# Substitutions in a minibinder for a Selenomonadaceae tail protein

The target is a tail protein from Selenomonadaceae, possibly a single domain of it.

Target sequence: MSNKYITKMGDTWDLIAFEQLGSCKYVSLLINENKDYCDTAIFSAGVTLSIPTITEKTKVENLPPWKRKQ

Starting binder sequence: SRRREEYERLAEQFGDLLEYLEYVERLYEGMPSEKLRNLRDRIEERLRIAEERYRGMPGFEEFRELLRAKIELIDRLLRRQ

Backbone model:
């Protein structure tokens, strides 16, 4: 069961990863859990995101959306 | 080869985050200049706040350098307009 985070006006992926996961290096994991919003440059307030559990980050097989561009 | 050498330096500094920065640049390339300037201002404010709140914490230095890199790429985009 992943935690939920409700965005604030002006949030970005790296900021959320840093504040919620402890490091911006987890940004691709965060985006992979929330692929419907992958193209969001700046969040509005009130978007509900799933925050992944870091202890399950042992594989890098899942590609973030930017690696799937043709 | 100048471009290749710069890429290799950035890859050493940022690792997997370099690919994220490239993705971010693609998102920003589609934004009007006014929105880019507003975003740049927000990032600078975020950097100032983060230095005050998170200095010394694990992961802060990496986040700070990432924000500086985002400011730099925005400045490059604005110069090309």
């Amino acid at each position: 069961m992943s935690n939920k985070y409700i965005t604030k006006m002006g949030d970005t992926w790296d900021l959320i990863a840093f504040e919620q996961l402890g490091s911006c290096k987890y940004v691709s994991l965060l985006i992979n859990e929330n692929k419907d919003y992958c193209d969001t440059a700046i969040f509005s307030a009130g978007v509900t995101l799933s925050i992944p559990t870091i202890t399950e980050k042992t594989k890098v097989e899942n590609l973030p959306p930017w690696k799937r561009k043709q | 080869s100048r471009r290749r050498e710069e890429y290799e330096r950035l890859a050493e500094q940022f690792g997997d985050l370099l690919e994220y920065l490239e993705y971010v640049e693609r998102l920003y390339e589609g934004m009007p200049s006014e929105k880019l300037r507003n975003l740049r201002d927000r990032i600078e404010e975020r950097l100032r706040i983060a230095e005050e709140r998170y200095r010394g914490m694990p992961g802060f230095e990496e986040f700070r350098e990432l924000l500086r890199a985002k400011i730099e790429l925005i400045d490059r985009l604005l110069r090309r307009q």

All structures and outcomes here come from computed models of the interface, and no affinity has been measured.

## Round 1: Y20H/L27R

Substituting Y20H/L27R in the starting binder sharply decreases predicted affinity. In helix 2, binder Tyr20 originally hydrogen-bonds to target Asp14 and rests against target Trp13, Val27, Ile31 and Trp66, while binder Leu27 meets target Asp39 and Ala41. The variant cannot be placed reliably, so reduced nonpolar contact is only a possible explanation. The starting design remains the current lead.

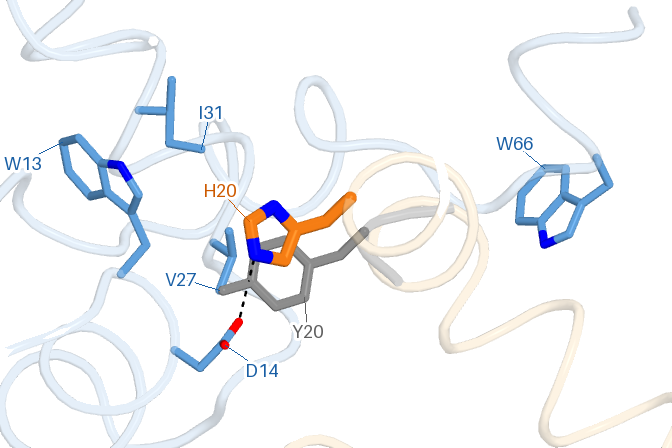
Y20H near target Trp13, Asp14, Val27, Ile31 and Trp66, with the old side chain gray, the new one orange and target residues blue. In every panel, a dashed line is a polar contact in that particular model; the text counts only contacts that most of the models share.

## Round 2: Y20W/Y54F

With Y20W/Y54F, predicted affinity falls steeply. Binder Trp20 keeps contact with target Trp13, Val27 and Ile31 but loses Asp14 and Trp66. In helix 3, binder Phe54 still lies against target Phe18 and Glu19 but lacks the hydroxyl that bonded to Glu19. Ring contacts alone may be insufficient at one or both sites.

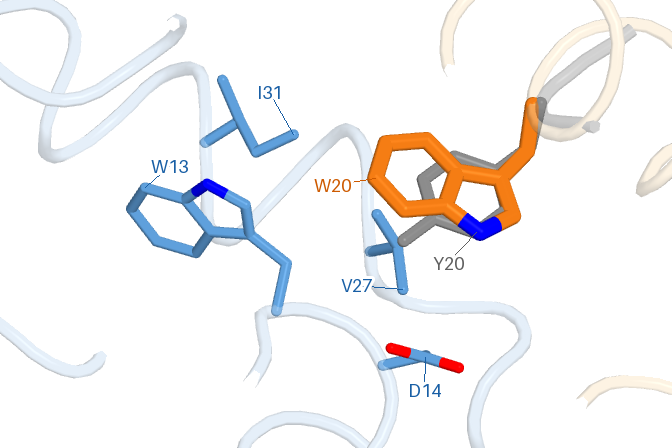
Y20W near target Trp13, Asp14, Val27 and Ile31, with the old binder superimposed on the new pose.

## Round 3: L17W/Y20W

L17W/Y20W produces a large decrease in predicted affinity. Binder Leu17, in helix 2, lies against target Cys24 and Lys25, whereas tryptophan finds no lasting partner. Binder Trp20 here keeps the tyrosine's neighbors and a hydrogen bond to target Asp14, though not the one to its backbone. The bulky rings may disturb the helix's seating, since binder Tyr23 also leaves target Cys38.

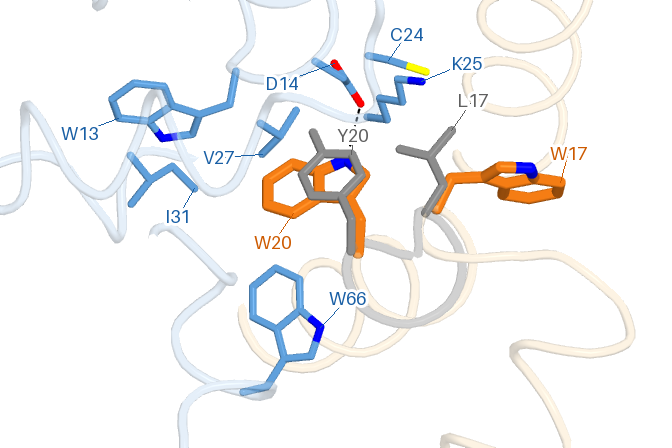
L17W/Y20W with target Trp13, Asp14, Cys24, Lys25, Val27, Ile31 and Trp66.

## Round 4: L17P/E19D/Y23F/M31I

L17P/E19D/Y23F/M31I leaves predicted affinity essentially unchanged, and the current lead stays. The binder shifts position, its Pro17 loses target Cys24 and Lys25, and its shorter Asp19 gives up a salt bridge to target Lys67. Binder Phe23 trades hydrogen bonds with target Cys38 and Asp39 for contact with Ile31, while the binder's loop residue Ile31 only grazes target Ala41. The lost interactions appear dispensable or compensated, perhaps by binder Tyr7 reaching target Cys38.

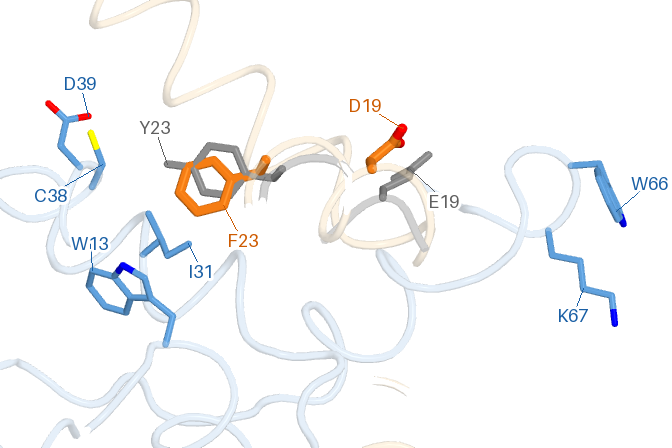
E19D/Y23F with target Trp13, Ile31, Cys38, Asp39, Trp66 and Lys67.

## Round 5: Y20V/L66K

Predicted affinity drops sharply with Y20V/L66K, and no dependable complex emerges. Valine has neither the reach nor the hydroxyl of binder Tyr20. In helix 4, lysine puts a charge where binder Leu66 meets target Asp14 and Cys24. An acidic neighbor might suit lysine, but any such benefit fails to rescue this pair.

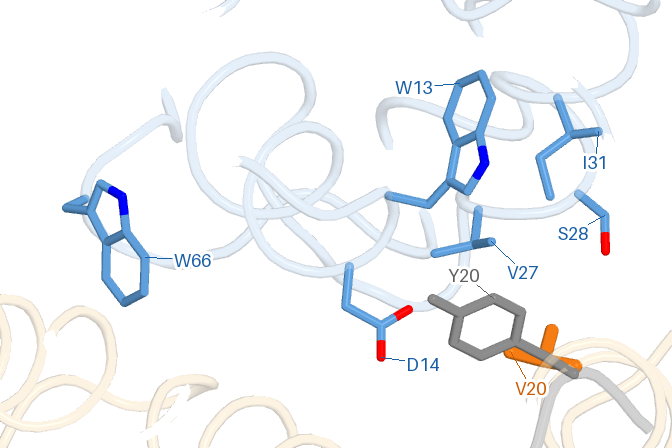
Y20V near target Trp13, Asp14, Val27, Ile31 and Trp66.

## Round 6: Y20D/P58F

Y20D/P58F greatly decreases predicted affinity, leaving the binder's placement uncertain. Aspartate at binder position 20 would face acidic target Asp14 and nonpolar Val27 and Ile31, a likely mismatch. The binder's loop residue Pro58 only brushes target Phe18 and Gly22, although replacing it could alter the loop's shape.

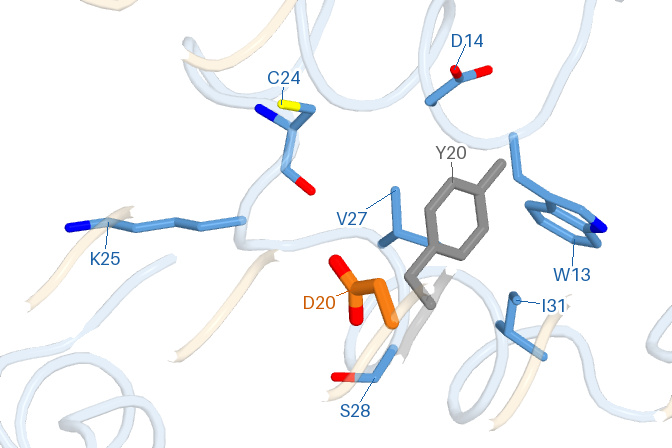
Y20D near target Trp13, Asp14, Val27 and Ile31.

## Round 7: L17S/L27A/M31F/L66W

Combining L17S/L27A/M31F/L66W lowers predicted affinity considerably. Serine and alanine shorten binder side chains that reached target Cys24 and Lys25, and Asp39 and Ala41, respectively. Phenylalanine adds bulk near target Ala41, as does tryptophan beside target Asp14 and Cys24. Without a trustworthy model of the complex, gaps and crowding remain equally plausible causes.

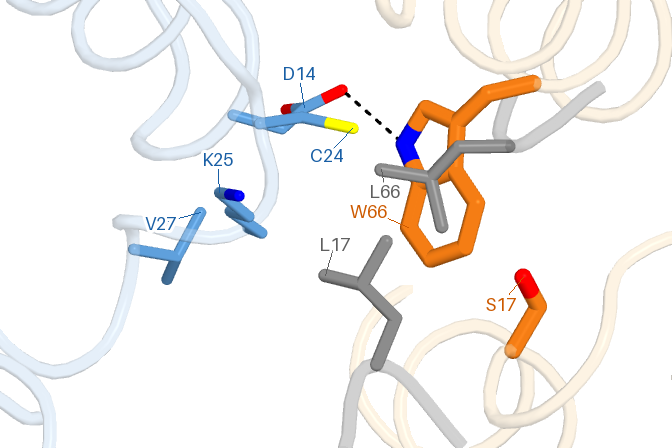
L17S/L66W with target Asp14, Cys24, Lys25 and Val27.

## Round 8: L27I/R42H

L27I/R42H increases predicted affinity and becomes the current lead. Binder Ile27 keeps leucine's contacts with target Asp39 and Ala41. In helix 3, binder Arg42 only skimmed target Met9 and Gly10, whereas histidine settles against Gly10 and Ile42 and hydrogen-bonds to the Gly10 backbone, a role binder Arg46 relinquishes. The compact, polar ring probably suits this loop surface, though its effect is not isolated. Binder Tyr20 loses its bond to the target Asp14 backbone, which thus seems nonessential.

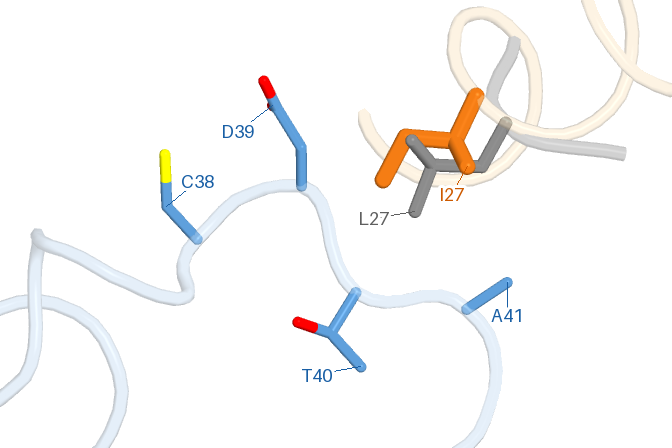
L27I beside target Cys38, Asp39, Thr40 and Ala41.

## Round 9: Y20S/F63V

After Y20S/F63V, predicted affinity is far below that of the current lead, and the binding arrangement is unresolved. Serine keeps a hydroxyl but lacks the ring that carries it toward target Asp14. In helix 4, binder Phe63 spans target Asp14, Leu15, Phe18 and Cys24, a patch that valine is probably too small to cover.

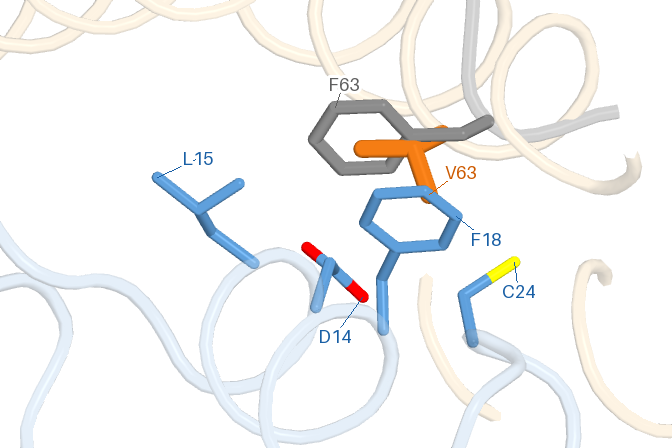
F63V facing target Asp14, Leu15, Phe18 and Cys24.

## Round 10: H42E/Y54K/E62F/L66F

H42E/Y54K/E62F/L66F brings a steep decrease in predicted affinity. Binder Glu42 still touches target Gly10 but loses the backbone hydrogen bond and Ile42. Binder Lys54 keeps target Phe18 yet loses Glu19, despite their opposite charges. In helix 4, binder Phe62 adds contact with target Lys25, while binder Phe66 leaves target Cys24. The added aromatic surface apparently cannot offset these losses.

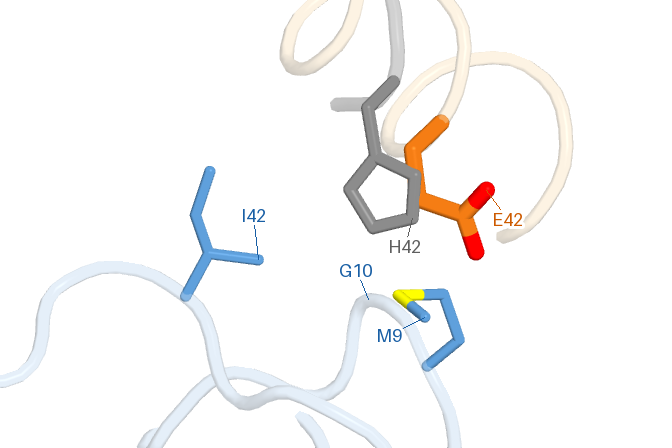
H42E near target Met9, Gly10 and Ile42.

## Round 11: Y20H/L67Y

Predicted affinity decreases greatly with Y20H/L67Y, and no convincing complex forms in the model. Binder Leu67, in helix 4, only grazes target Asp14, so tyrosine adds bulk at a marginal contact. Y20H has now accompanied a large decrease with different partners, suggesting that histidine cannot reproduce tyrosine's fit between target Asp14, Val27 and Ile31.

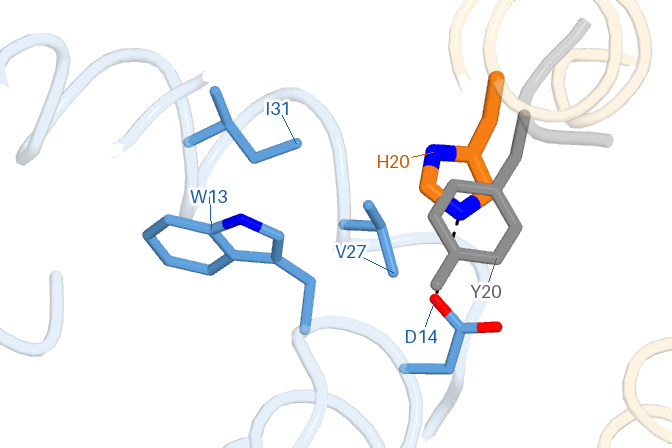
Y20H near target Trp13, Asp14, Val27 and Ile31.

## Round 12: F63Y/L67M

F63Y/L67M makes no appreciable difference to predicted affinity and is not carried forward. Binder Tyr63 preserves the contacts with target Asp14, Leu15, Phe18 and Cys24, consistent with the ring being the useful feature. The flexible binder Met67 reaches target Asp14 more fully than leucine, while binder Asp16 loses a salt bridge to target Lys67.

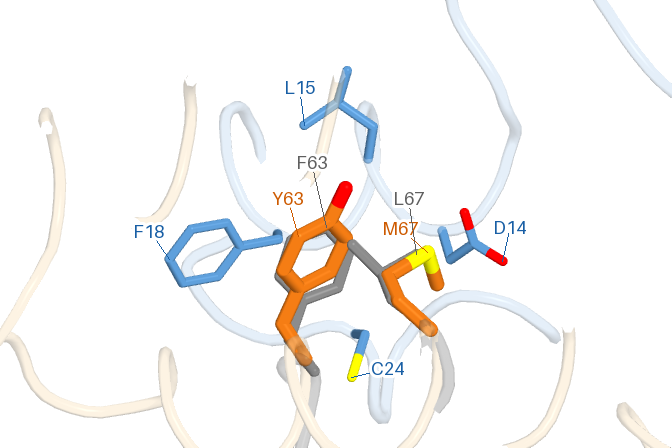
F63Y/L67M with target Asp14, Leu15, Phe18 and Cys24.

## Round 13: E8L/F14I/Y23F/L67M

With E8L/F14I/Y23F/L67M, predicted affinity increases, and this variant becomes the current lead. Binder Leu8 in helix 1 meets target Lys35 and Cys38, and binder Ile14 in the following loop meets target Ser28, where neither predecessor held a contact. Binder Phe23 gives up tyrosine's hydrogen bonds but keeps target Cys38 and adds Ile31, while binder Met67 reaches target Asp14.

Binder Arg4 and Tyr7 also engage target Asp36 and Asp39, respectively. Because Y23F and L67M each appeared earlier without a net gain, recruiting helix 1 is a plausible explanation, although no substitution is tested alone.

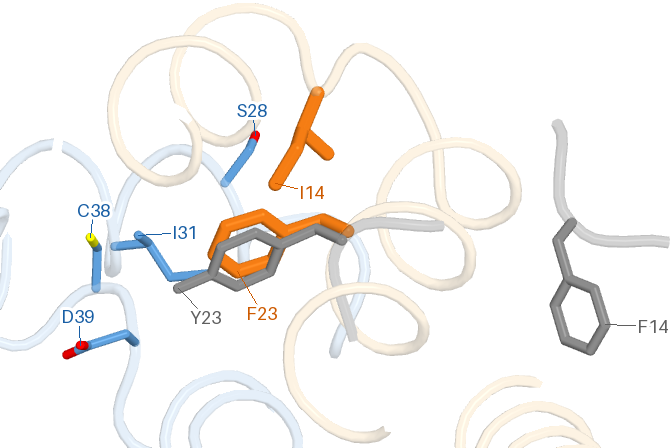
F14I/Y23F with target Ser28, Ile31, Cys38 and Asp39.

## Round 14: I14L/I27T/L39N/G59K

I14L/I27T/L39N/G59K causes predicted affinity to fall sharply. Binder Leu14 loses target Ser28, and binder Thr27 moves from target Asp39 to Ala41. Binder Asn39, in helix 3, sets a polar amide against nonpolar target Ile42, while the binder's loop residue Lys59 gains target Ser23. The whole binder shifts and its Arg4 and Tyr7 lose their recent contacts, which may outweigh the new ones.

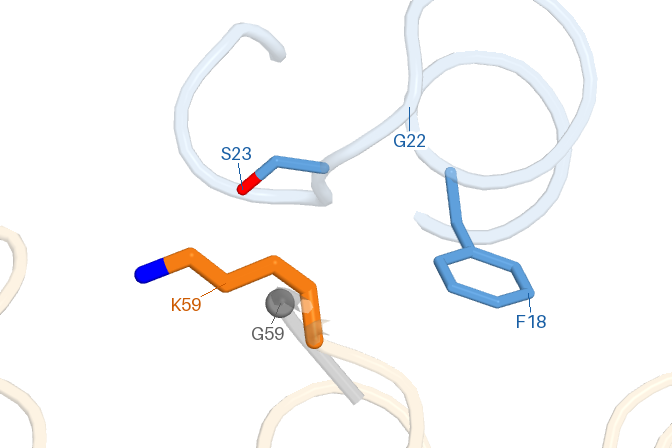
G59K near target Phe18, Gly22 and Ser23.

## Round 15: M31F/A69G

Predicted affinity increases with M31F/A69G, and both substitutions enter the current lead. Binder Phe31 rests against target Ala41, as methionine did, and binder Leu39 now joins it there. A rigid ring may help organize this nonpolar patch. Position 69 in binder helix 4 has no persistent target contact before or after, so the contacts do not explain any contribution from glycine.

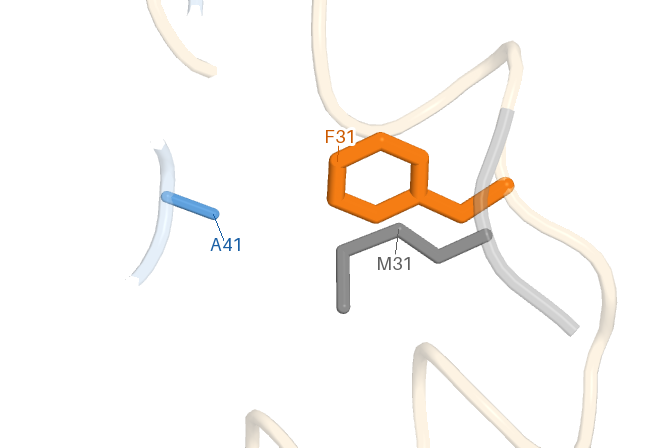
M31F beside target Ala41.

## Round 16: Y28F/F63L

Y28F/F63L yields a large decrease in predicted affinity. Binder Phe28, in helix 2, meets target Ala41 more fully than tyrosine did, but binder Leu39 loses that contact. Binder Leu63 retains target Asp14, Leu15 and Phe18 while losing Cys24. Leucine may cover this patch less well than an aromatic ring, although Y28F could share responsibility.

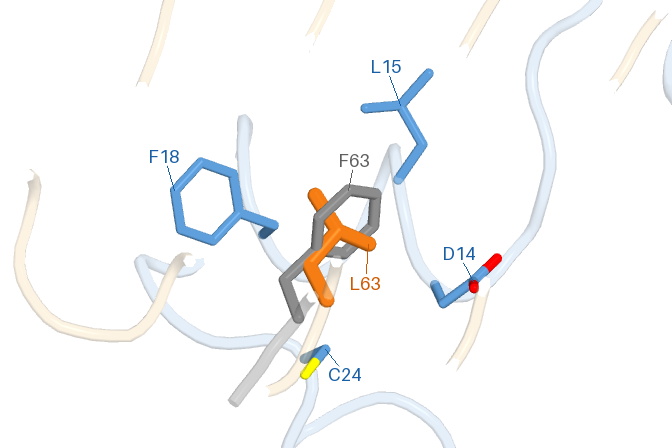
F63L facing target Asp14, Leu15, Phe18 and Cys24.

## Round 17: I27L/H42R/E62D/K70Q

On introducing I27L/H42R/E62D/K70Q, predicted affinity decreases steeply. The first two substitutions reverse round 8: binder Leu27 touches target Asp39 and Ala41, but binder Arg42 loses the hold on target Gly10 and Ile42. The shorter binder Asp62 drops glutamate's hydrogen bond to target Ser23. In helix 4, binder Gln70 replaces a salt bridge to target Asp14 with a neutral hydrogen bond. These weakened polar interactions may add up.

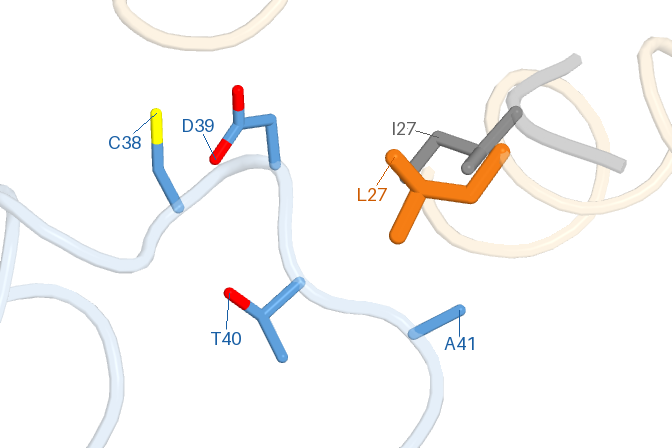
I27L beside target Cys38, Asp39, Thr40 and Ala41.

## Round 18: E12K/F63L

E12K/F63L sends predicted affinity far below that of the current lead, with no reliable placement of the binder. Binder Glu12, in helix 1, forms a salt bridge with target Lys35, so reversing its charge probably introduces repulsion. F63L again removes the ring facing target Leu15, Phe18 and Cys24.

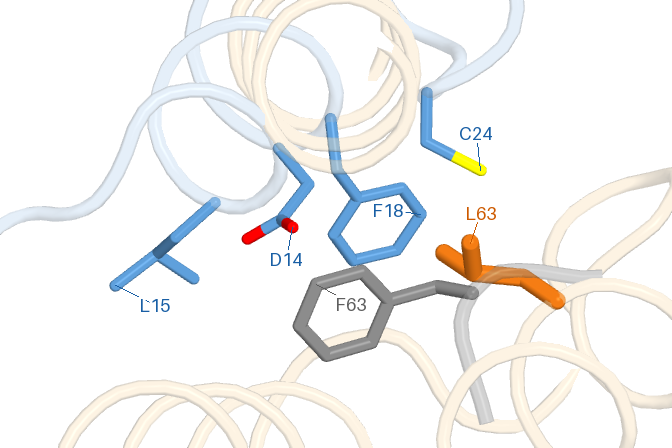
F63L near target Asp14, Leu15, Phe18 and Cys24, with the variant superimposed on the earlier design's pose.

## Round 19: E12K/Y28F

For E12K/Y28F, predicted affinity decreases sharply. Binder Lys12 loses the salt bridge and only skims target Asn32 and Lys35, while binder Phe28 remains as marginal to target Ala41 as tyrosine was. Charge reversal is the likelier cause. However, E12K, Y28F and F63L have been tried only in pairs, so their individual costs remain uncertain.

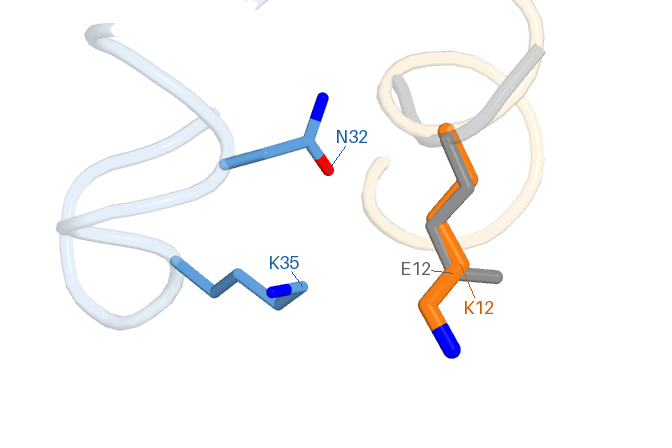
E12K near target Asn32 and Lys35.

## The final design

The best design is that of round 15, which carries E8L/F14I/Y23F/L27I/M31F/R42H/L67M/A69G. Its predicted affinity is far higher than that of the starting binder, and its interface is modelled with confidence.

Final binder sequence: SRRREEYLRLAEQIGDLLEYLEFVERIYEGFPSEKLRNLRDHIEERLRIAEERYRGMPGFEEFRELMRGKIELIDRLLRRQ

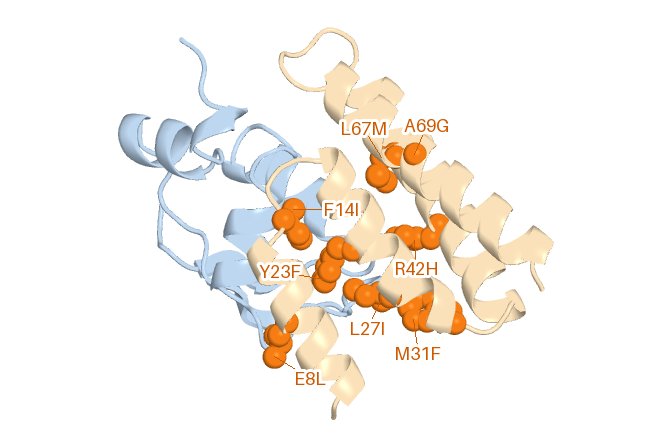
The final complex, with the target pale blue, the binder pale orange and side chains that differ from the start shown as orange spheres.

## What the predictions favor against this target

At the center of the interface, the predictions favor tyrosine at binder position 20, with its ring against target Val27 and Ile31 and a hydrogen bond to Asp14. Binder position 63 appears to need an aromatic ring, phenylalanine or tyrosine, over target Leu15, Phe18 and Cys24. Around this core, the best design keeps binder Lys70 paired with target Asp14, binder Leu66 against target Cys24, and binder Tyr54 and Glu62 hydrogen-bonded to target Glu19 and Ser23, respectively.

Toward the edges, the models favor nonpolar side chains at binder positions 8, 14, 23, 27, 31 and 39, covering target Ser28, the Lys35 to Asp39 loop, Ala41 and Ile42. They also favor histidine at binder position 42 to engage the target Gly10 backbone, and an acidic residue at binder position 12 opposite target Lys35.

The predictions argue against replacing binder Tyr20, shrinking Phe63, reversing the charge of Glu12, or removing the hydrogen-bonding groups of His42 and Tyr54. Because every round combines substitutions, these preferences are inferences, best supported at binder positions 20 and 63, where the pattern recurs with different partners.